# Side-chain recognition on a DUF1795 domain

The surface that the binder comes to cover on this DUF1795 domain-containing protein from Sulfitobacter is made of strands, loops and a little helix. Its side chains are a mixture of hydrocarbon, polar and charged groups. All structures and binding effects here are computed rather than measured, and they may be mistaken.

Target sequence: MFRNFFAACLLSIFTQPVLAADVLPECSRAGPGLTFCAGADFTRIDKGQNKGISYWLHPKGFISKVLAEKGGALTVTQQAIEARIIEMIDARAGAVGQNFEFIDLDSRSINGAPFGTLTYRLAGPNKSTTVLHSYAALNGVLVQVLSQMSPRSTAEDAAALRHAHFAAVGALKPIGPEAEL

Starting binder: MLENVNPYVRKAAESLLASLEENGADELRAEFFERLDDAADEDDFYEIVIELNEAAVQADLQSD

Backbone model:
């Protein structure tokens, strides 16, 4: 009984996630060393003329910008990722000025890789736009994902934006070797 | 071209156009609508949607 229970659990773990990623969802090149595998959940809306930038539209009207650059560190600590996001906060605050409002910084592992995610708000006179910005290093590729609310999105849409953002992050698959340091 | 594109992209474009109108940018909304309607293919439509998204964000920041 216990042996069969463990074997069944292990087989389920090994078979289900790989099948969905490798067979069913459509995958597209999102940049050097990077693919985006979300199938019908996102529509690519750029023409692919910039090799390091792609744009992905979620059915709820959220646009995710994916940036990918070769030459990053193959292994990055959570602390290094957070430090780089803090530098990006300063750059955004400088570019947007007093309309910038910091909301949250989240550090977690996604698909086995450390990601830092900044949440901030761009406050306009009539309404505000919430933005999520993730940063990671995936097998020698520096990856950024920037997702923002449609200008018509409500405060209740913030959870939907967060869901769509992490769906986009979860769709990223590195192509390059993971062991290179 | 609005009727001939992916429904999710059309819905996003319509939402962005409405945002320009809500921010009082009626002339800019009309210009983007005309560009979207006149787009030669889906790829051109998508590039206009990216531009429209940037304009809608800017209108949110500058409105009054």

The starting minibinder has 64 residues and no reliably modelled placement on the target. Each candidate makes swaps in the best binder so far, called the working design, and is compared with it.

## 1. Binder positions 15 and 47

With phenylalanine in place of Ser15 and glutamine in place of Glu47, the candidate is classed as affinity-reducing by prediction. Neither version docks convincingly, so contacts cannot explain the decline. The starting binder remains the working design.

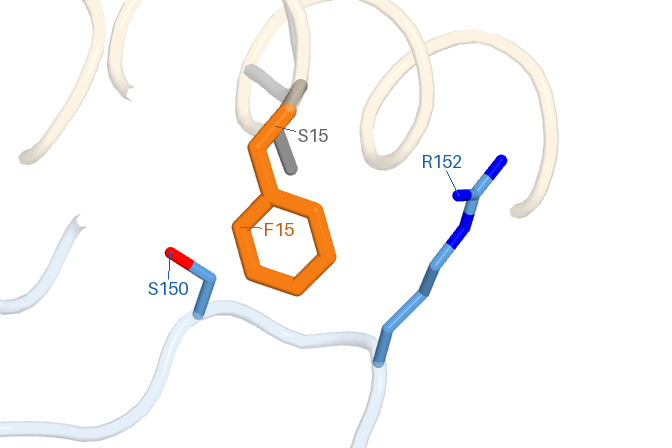
Phenylalanine in place of Ser15, with the target's Ser150 and Arg152; close-ups show old side chains in gray, new ones in orange and target residues in blue. These views use one predicted model apiece and draw its polar contacts as dashes; the text counts only contacts that most of the models share.

## 2. Binder positions 60 and 63

Asparagine in place of Asp60, with aspartate in place of Ser63, is expected to leave binding about as it is. The pair moves a negative charge toward the chain's end, but the placement stays uncertain. Neither swap is kept.

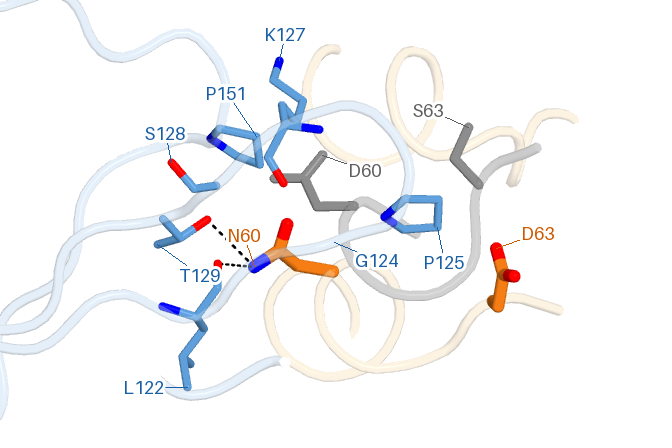
Asparagine in place of Asp60 and aspartate in place of Ser63, with target residues including Lys127, Ser128 and Pro151.

## 3. Binder positions 12 and 18

The predicted outcome of phenylalanine in place of Ala12 and isoleucine in place of Ala18 is a far more stable complex. A definite binding arrangement emerges. From helix 1, Phe12 rests on the target's Leu57, Gly61 and Ile63, while Ile18 lies against the target's Arg152.

Both swaps offer more nonpolar surface than alanine, and the target's glycine, lacking a side chain, plausibly leaves room for a ring. Their separate contributions are unknown, and both enter the working design.

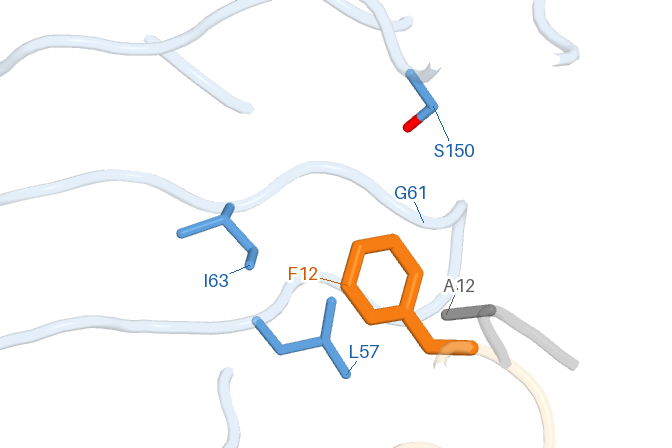
Phenylalanine in place of Ala12, with the target's Leu57, Gly61, Ile63 and Ser150.

## 4. Binder positions 50 and 58

The form with methionine in place of Ile50 and leucine in place of Gln58 is predicted to grip the target far less tightly. Both sit in helix 3. Ile50 lies on the target's Ile45, Asp46 and Tyr55, and methionine trades the Asp46 contact for the target's Ile63. Leu58 still touches the target's Val96 but cannot make glutamine's hydrogen bond to the backbone of the target's Ala95. Either change could be costly, and both are dropped.

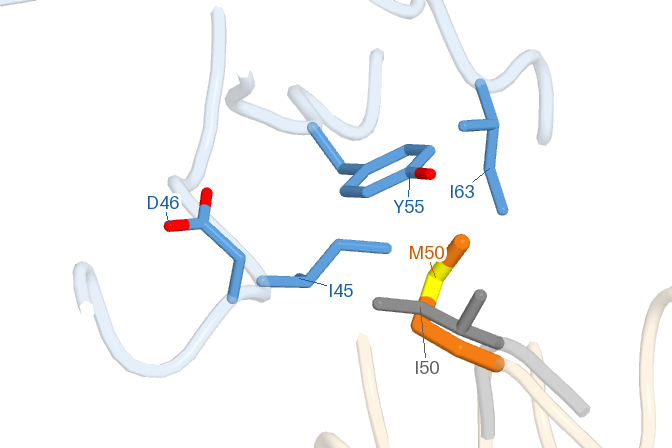
Methionine in place of Ile50, with the target's Ile45, Asp46, Tyr55 and Ile63.

## 5. Binder positions 50 and 57

Methionine in place of both Ile50 and Val57 is classed as strongly affinity-reducing in the model. Ile50 had covered the target's Ile45 and Tyr55, and Val57 the target's Pro151; now there is no dependable placement. Long, flexible chains may fit poorly where compact, branched ones sat. The working design stands.

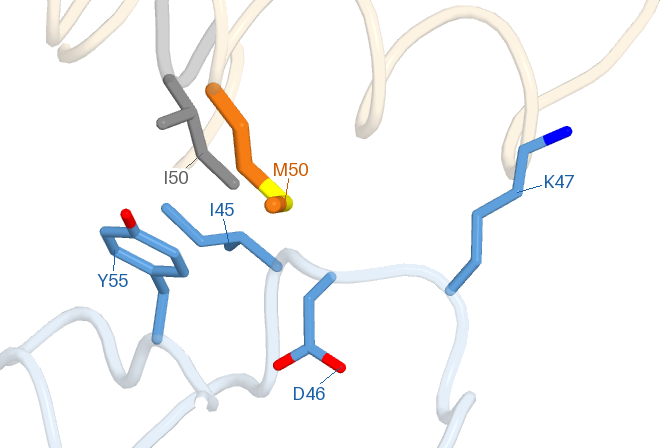
Methionine in place of Ile50, with the target's Ile45, Asp46, Lys47 and Tyr55.

## 6. Binder positions 16 and 57

Valine in place of Leu16, with serine in place of Val57, is expected to weaken binding. Both original side chains touch the target's Pro151, and neither replacement does. Ser57 instead forms a hydrogen bond to the target's Gln148, while the binder's Asn23 loses one to the target's Lys127. The new bond apparently fails to repay the loss of nonpolar cover on the proline, and the pair is set aside.

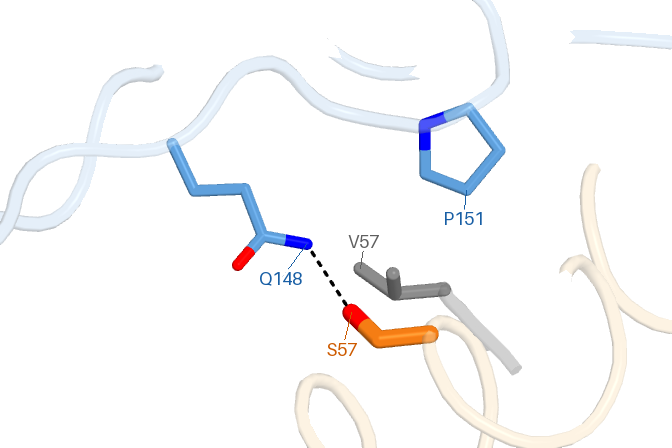
Serine in place of Val57, with the target's Gln148 and Pro151.

## 7. Binder positions 44 and 61

Glutamate in place of Asp44 and lysine in place of Leu61 greatly destabilize the modelled complex. Asp44 had formed a salt bridge with the target's Lys47, and Leu61 had nestled against the target's Gln98, Ser128 and Thr129. The candidate finds no clear placement and is discarded. Since glutamate preserves its charge, the new charge at 61 is the likelier cause, though this is unproven.

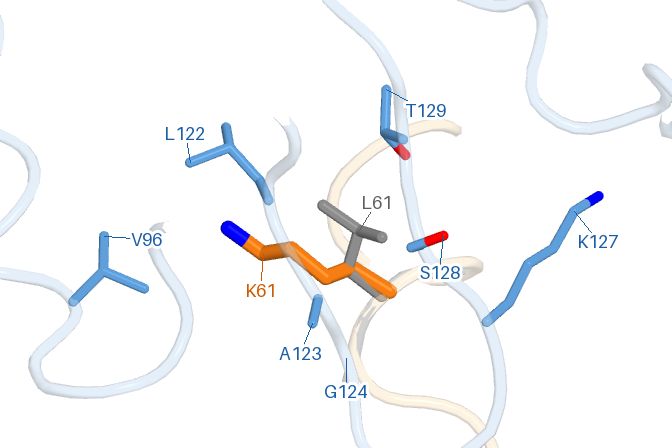
Lysine in place of Leu61, with target residues including Val96, Leu122, Ser128 and Thr129.

## 8. Binder positions 9 and 16

With alanine in place of both Val9 and Leu16, the binder's predicted hold is much looser. Val9 meets the target's Thr43, Ile45 and Leu57, whereas alanine only grazes Leu57. Ala16 still reaches the target's Pro151, but the binder's Phe12 shifts off the target's Leu57 toward that proline. The smaller side chains probably underfill the interface, and neither is retained.

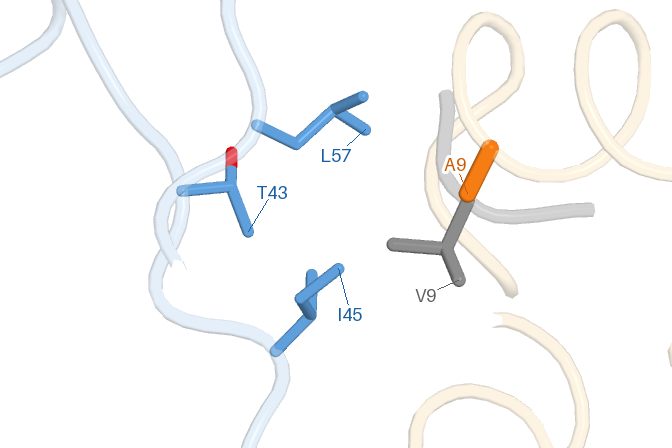
Alanine in place of Val9, with the target's Thr43, Ile45 and Leu57.

## 9. Binder positions 12 and 47

For tyrosine in place of Phe12 and serine in place of Glu47, the computed classification is affinity-reducing. Tyrosine keeps the ring's contacts and adds the target's Ser150, while serine only brushes the target's Lys47, against which glutamate rested. Burying a hydroxyl group may carry a cost, but the contacts do not settle the cause. The working design is unchanged.

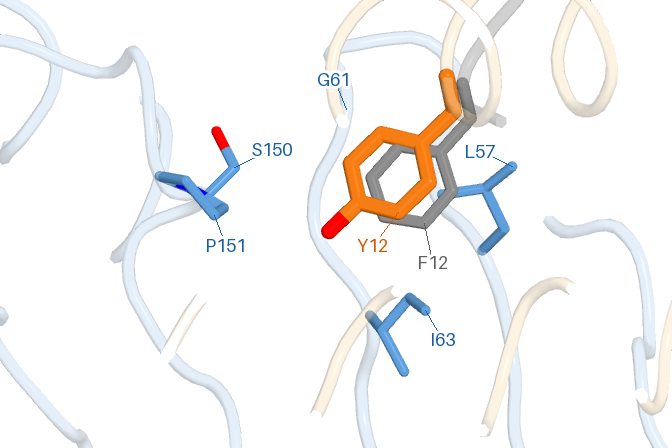
Tyrosine in place of Phe12, with the target's Leu57, Gly61, Ile63, Ser150 and Pro151.

## 10. Binder positions 16 and 23

Arginine in place of Leu16, with glutamine in place of Asn23, is expected to weaken binding sharply. Arginine keeps contact with the target's Pro151 and adds a hydrogen bond to the backbone of the target's Gly61. However, Gln23 lacks asparagine's bond to the target's Lys127, and the binder's Ile18 leaves the target's Arg152. A bulky, charged group at 16 may unsettle helix 1. Both swaps are dropped.

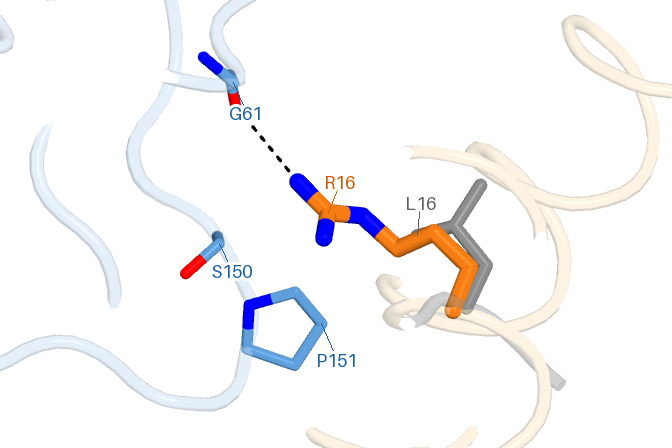
Arginine in place of Leu16, with the target's Gly61, Ser150 and Pro151.

## 11. Binder positions 43 and 47

Asparagine in place of Asp43 and lysine in place of Glu47 leave the predicted stability of the complex essentially unchanged. Asn43 touches the target's Lys47 as aspartate did, while the binder's new lysine scarcely reaches it. Neither original acid forms a salt bridge there, which may explain why their charges seem dispensable. The swaps are not adopted.

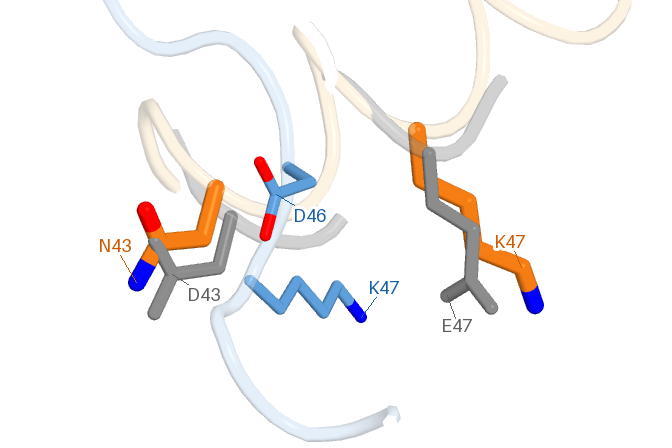
Lysine in place of Glu47 and asparagine in place of Asp43, with the target's Asp46 and Lys47.

## 12. Binder positions 50 and 60

The form with phenylalanine in place of Ile50 and methionine in place of Asp60 grips far less tightly in the prediction. Phe50 keeps the target's Tyr55 but loses its Ile45 and Asp46. Met60 gives up a salt bridge with the target's Lys127, although it still touches that residue and adds the target's Ser128 and Pro151. A ring may be too bulky at 50, but the lost bridge could also matter. Neither swap stays.

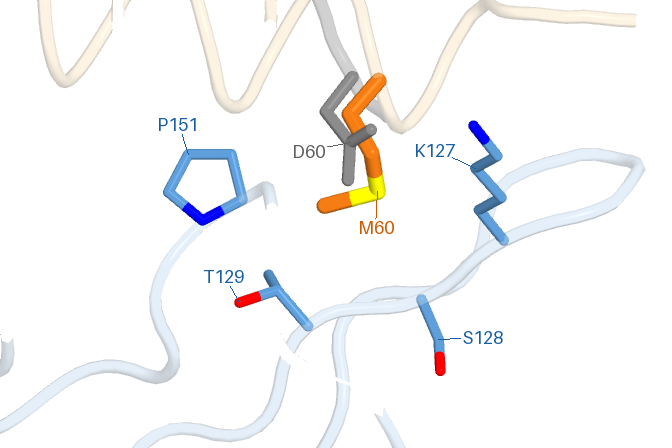
Methionine in place of Asp60, with the target's Lys127, Ser128, Thr129 and Pro151.

## 13. Binder positions 12 and 46

Asparagine in place of Phe12, with phenylalanine in place of Tyr46, is predicted to be strongly affinity-reducing. Phe46 touches the target's Ile45 just as tyrosine did. Asn12 gains a hydrogen bond to the backbone of the target's Gly61 but loses the target's Ile63. A small amide is probably a poor substitute for a ring on this nonpolar patch, and the candidate is discarded.

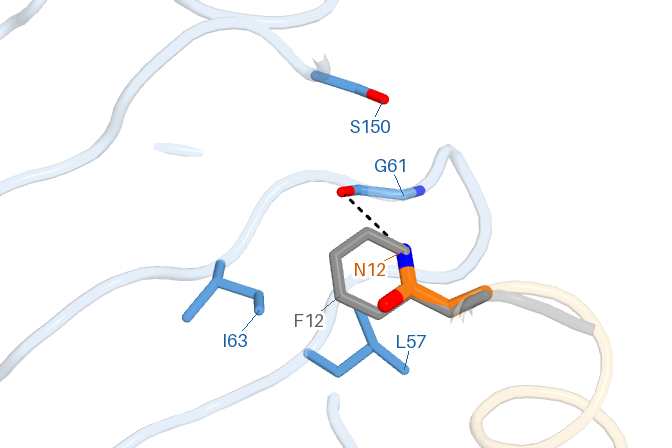
Asparagine in place of Phe12, with the target's Leu57, Gly61, Ile63 and Ser150.

## 14. Binder positions 12 and 61

Tyrosine in place of Phe12 and lysine in place of Leu61 are expected to weaken binding greatly. With no reliable placement, neither Phe12's contacts around the target's Leu57 nor Leu61's around its Thr129 can be traced. Tyr12 still allowed docking in candidate 9, whereas both Lys61 candidates lose it, so suspicion falls on lysine. The working design stands.

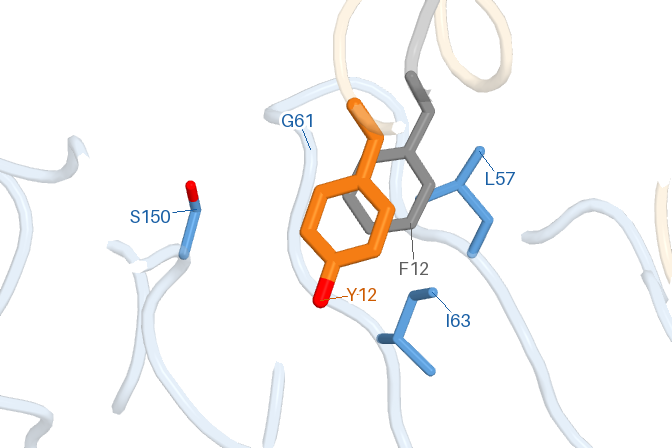
Tyrosine in place of Phe12, with the target's Leu57, Gly61, Ile63 and Ser150.

## 15. Binder positions 16 and 61

The computed outcome of isoleucine in place of Leu16 and glutamate in place of Leu61 is a much less stable complex. The leucines had rested on the target's Pro151 and around its Thr129, respectively, and the placement now becomes uncertain. Position 61 seems to tolerate neither charge, although isoleucine's different branching may contribute. Both leucines stay.

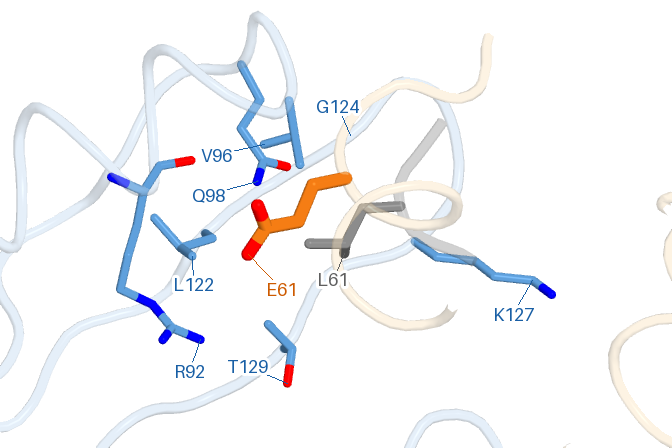
Glutamate in place of Leu61, overlaid on the working design's pose, with target residues including Val96, Gln98, Leu122 and Thr129.

## 16. Binder positions 15 and 60

With aspartate in place of Ser15 and tyrosine in place of Asp60, the binder is predicted to grip more tightly. Serine hardly reached the target's Arg152, but aspartate forms a salt bridge with it. Tyr60 gives up the bridge to the target's Lys127, lying instead against that residue and the target's Pro151, and forms a hydrogen bond to the backbone of the target's Ser128. The binder's Ser63 gains a hydrogen bond to the same lysine.

The new charge pair and the ring's blend of packing and polarity plausibly outweigh the lost bridge. Both swaps join the working design.

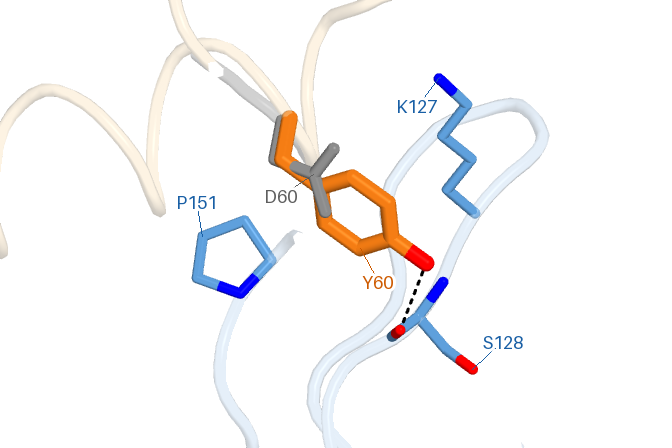
Tyrosine in place of Asp60, with the target's Lys127, Ser128 and Pro151.

## 17. Binder positions 47 and 50

Proline in place of Glu47, with valine in place of Ile50, is classed as roughly affinity-neutral in the model. Proline loses glutamate's contact with the target's Lys47. Valine loses the target's Asp46 but keeps its Ile45 and Tyr55. Unlike methionine or phenylalanine, valine branches close to the backbone as isoleucine does, which may preserve the fit. Neither swap is carried forward.

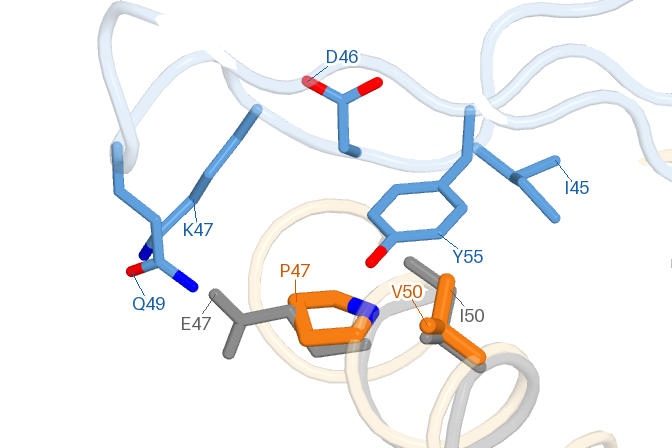
Valine in place of Ile50 and proline in place of Glu47, with the target's Ile45, Asp46, Lys47, Gln49 and Tyr55.

## 18. Binder positions 19 and 42

Alanine in place of Ser19 and lysine in place of Glu42 are expected to improve binding. Ala19 keeps serine's contact with the target's Arg152 and adds the target's Pro151, while the binder's Asn6 gains a hydrogen bond to the target's Thr43. Position 42 makes no lasting target contact either way. A methyl group plausibly suits the proline and favors the helix, though an indirect effect of lysine is possible. Both swaps are kept.

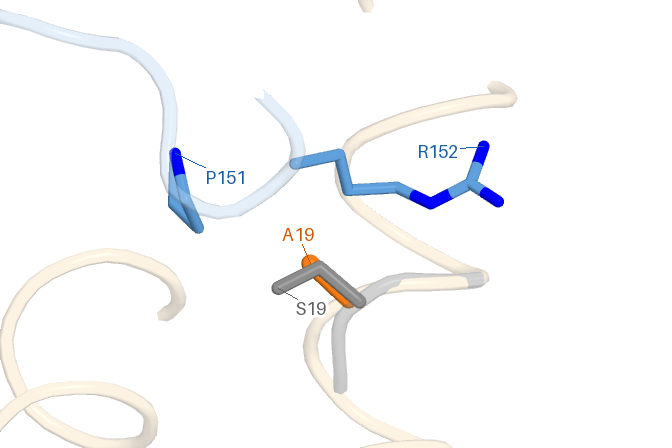
Alanine in place of Ser19, with the target's Pro151 and Arg152.

## What the predictions favor

Candidate 18 is the best design overall, carrying Phe12, Asp15, Ile18, Ala19, Lys42 and Tyr60. It has a confidently modelled interface and is predicted to bind far better than the start.

Final binder: MLENVNPYVRKFAEDLLIALEENGADELRAEFFERLDDAADKDDFYEIVIELNEAAVQAYLQSD

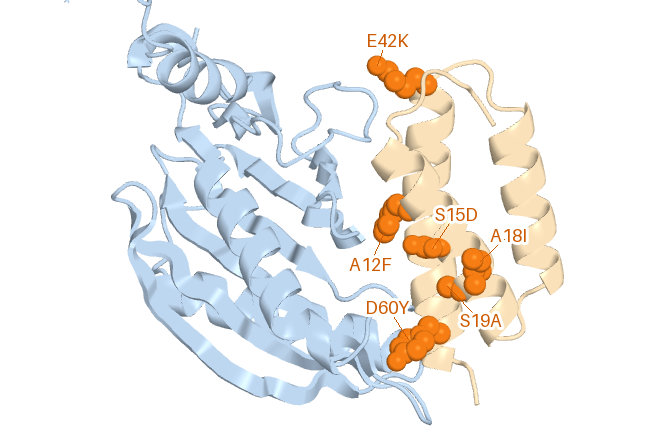
The whole final complex, with the target pale blue, the binder pale orange and side chains that differ from the start as orange spheres.

Because the swaps come in pairs, preferences at single positions are inferences. On binder helix 1, the predictions favor valine at 9 and phenylalanine at 12, covering the nonpolar patch around the target's Leu57, and they favor retaining leucine at 16. The target's Arg152 is best served by acids at 15 and 22, with nonpolar Ile18 and Ala19 alongside.

On binder helix 3, the models prefer isoleucine or valine at 50 over the target's Ile45 and Tyr55, and valine at 57 against its Pro151. They also favor tyrosine at 60 beside the target's Lys127 and leucine at 61 near its Leu122 and Thr129. Binder positions 43 and 47 appear forgiving.

The changes to avoid, by these predictions, are a charge at 61, a polar group at 12, a longer or bulkier side chain at 50, and the shrinking of 9 and 16 together. Hydrogen bonds gained at the expense of nonpolar packing are likewise disfavored.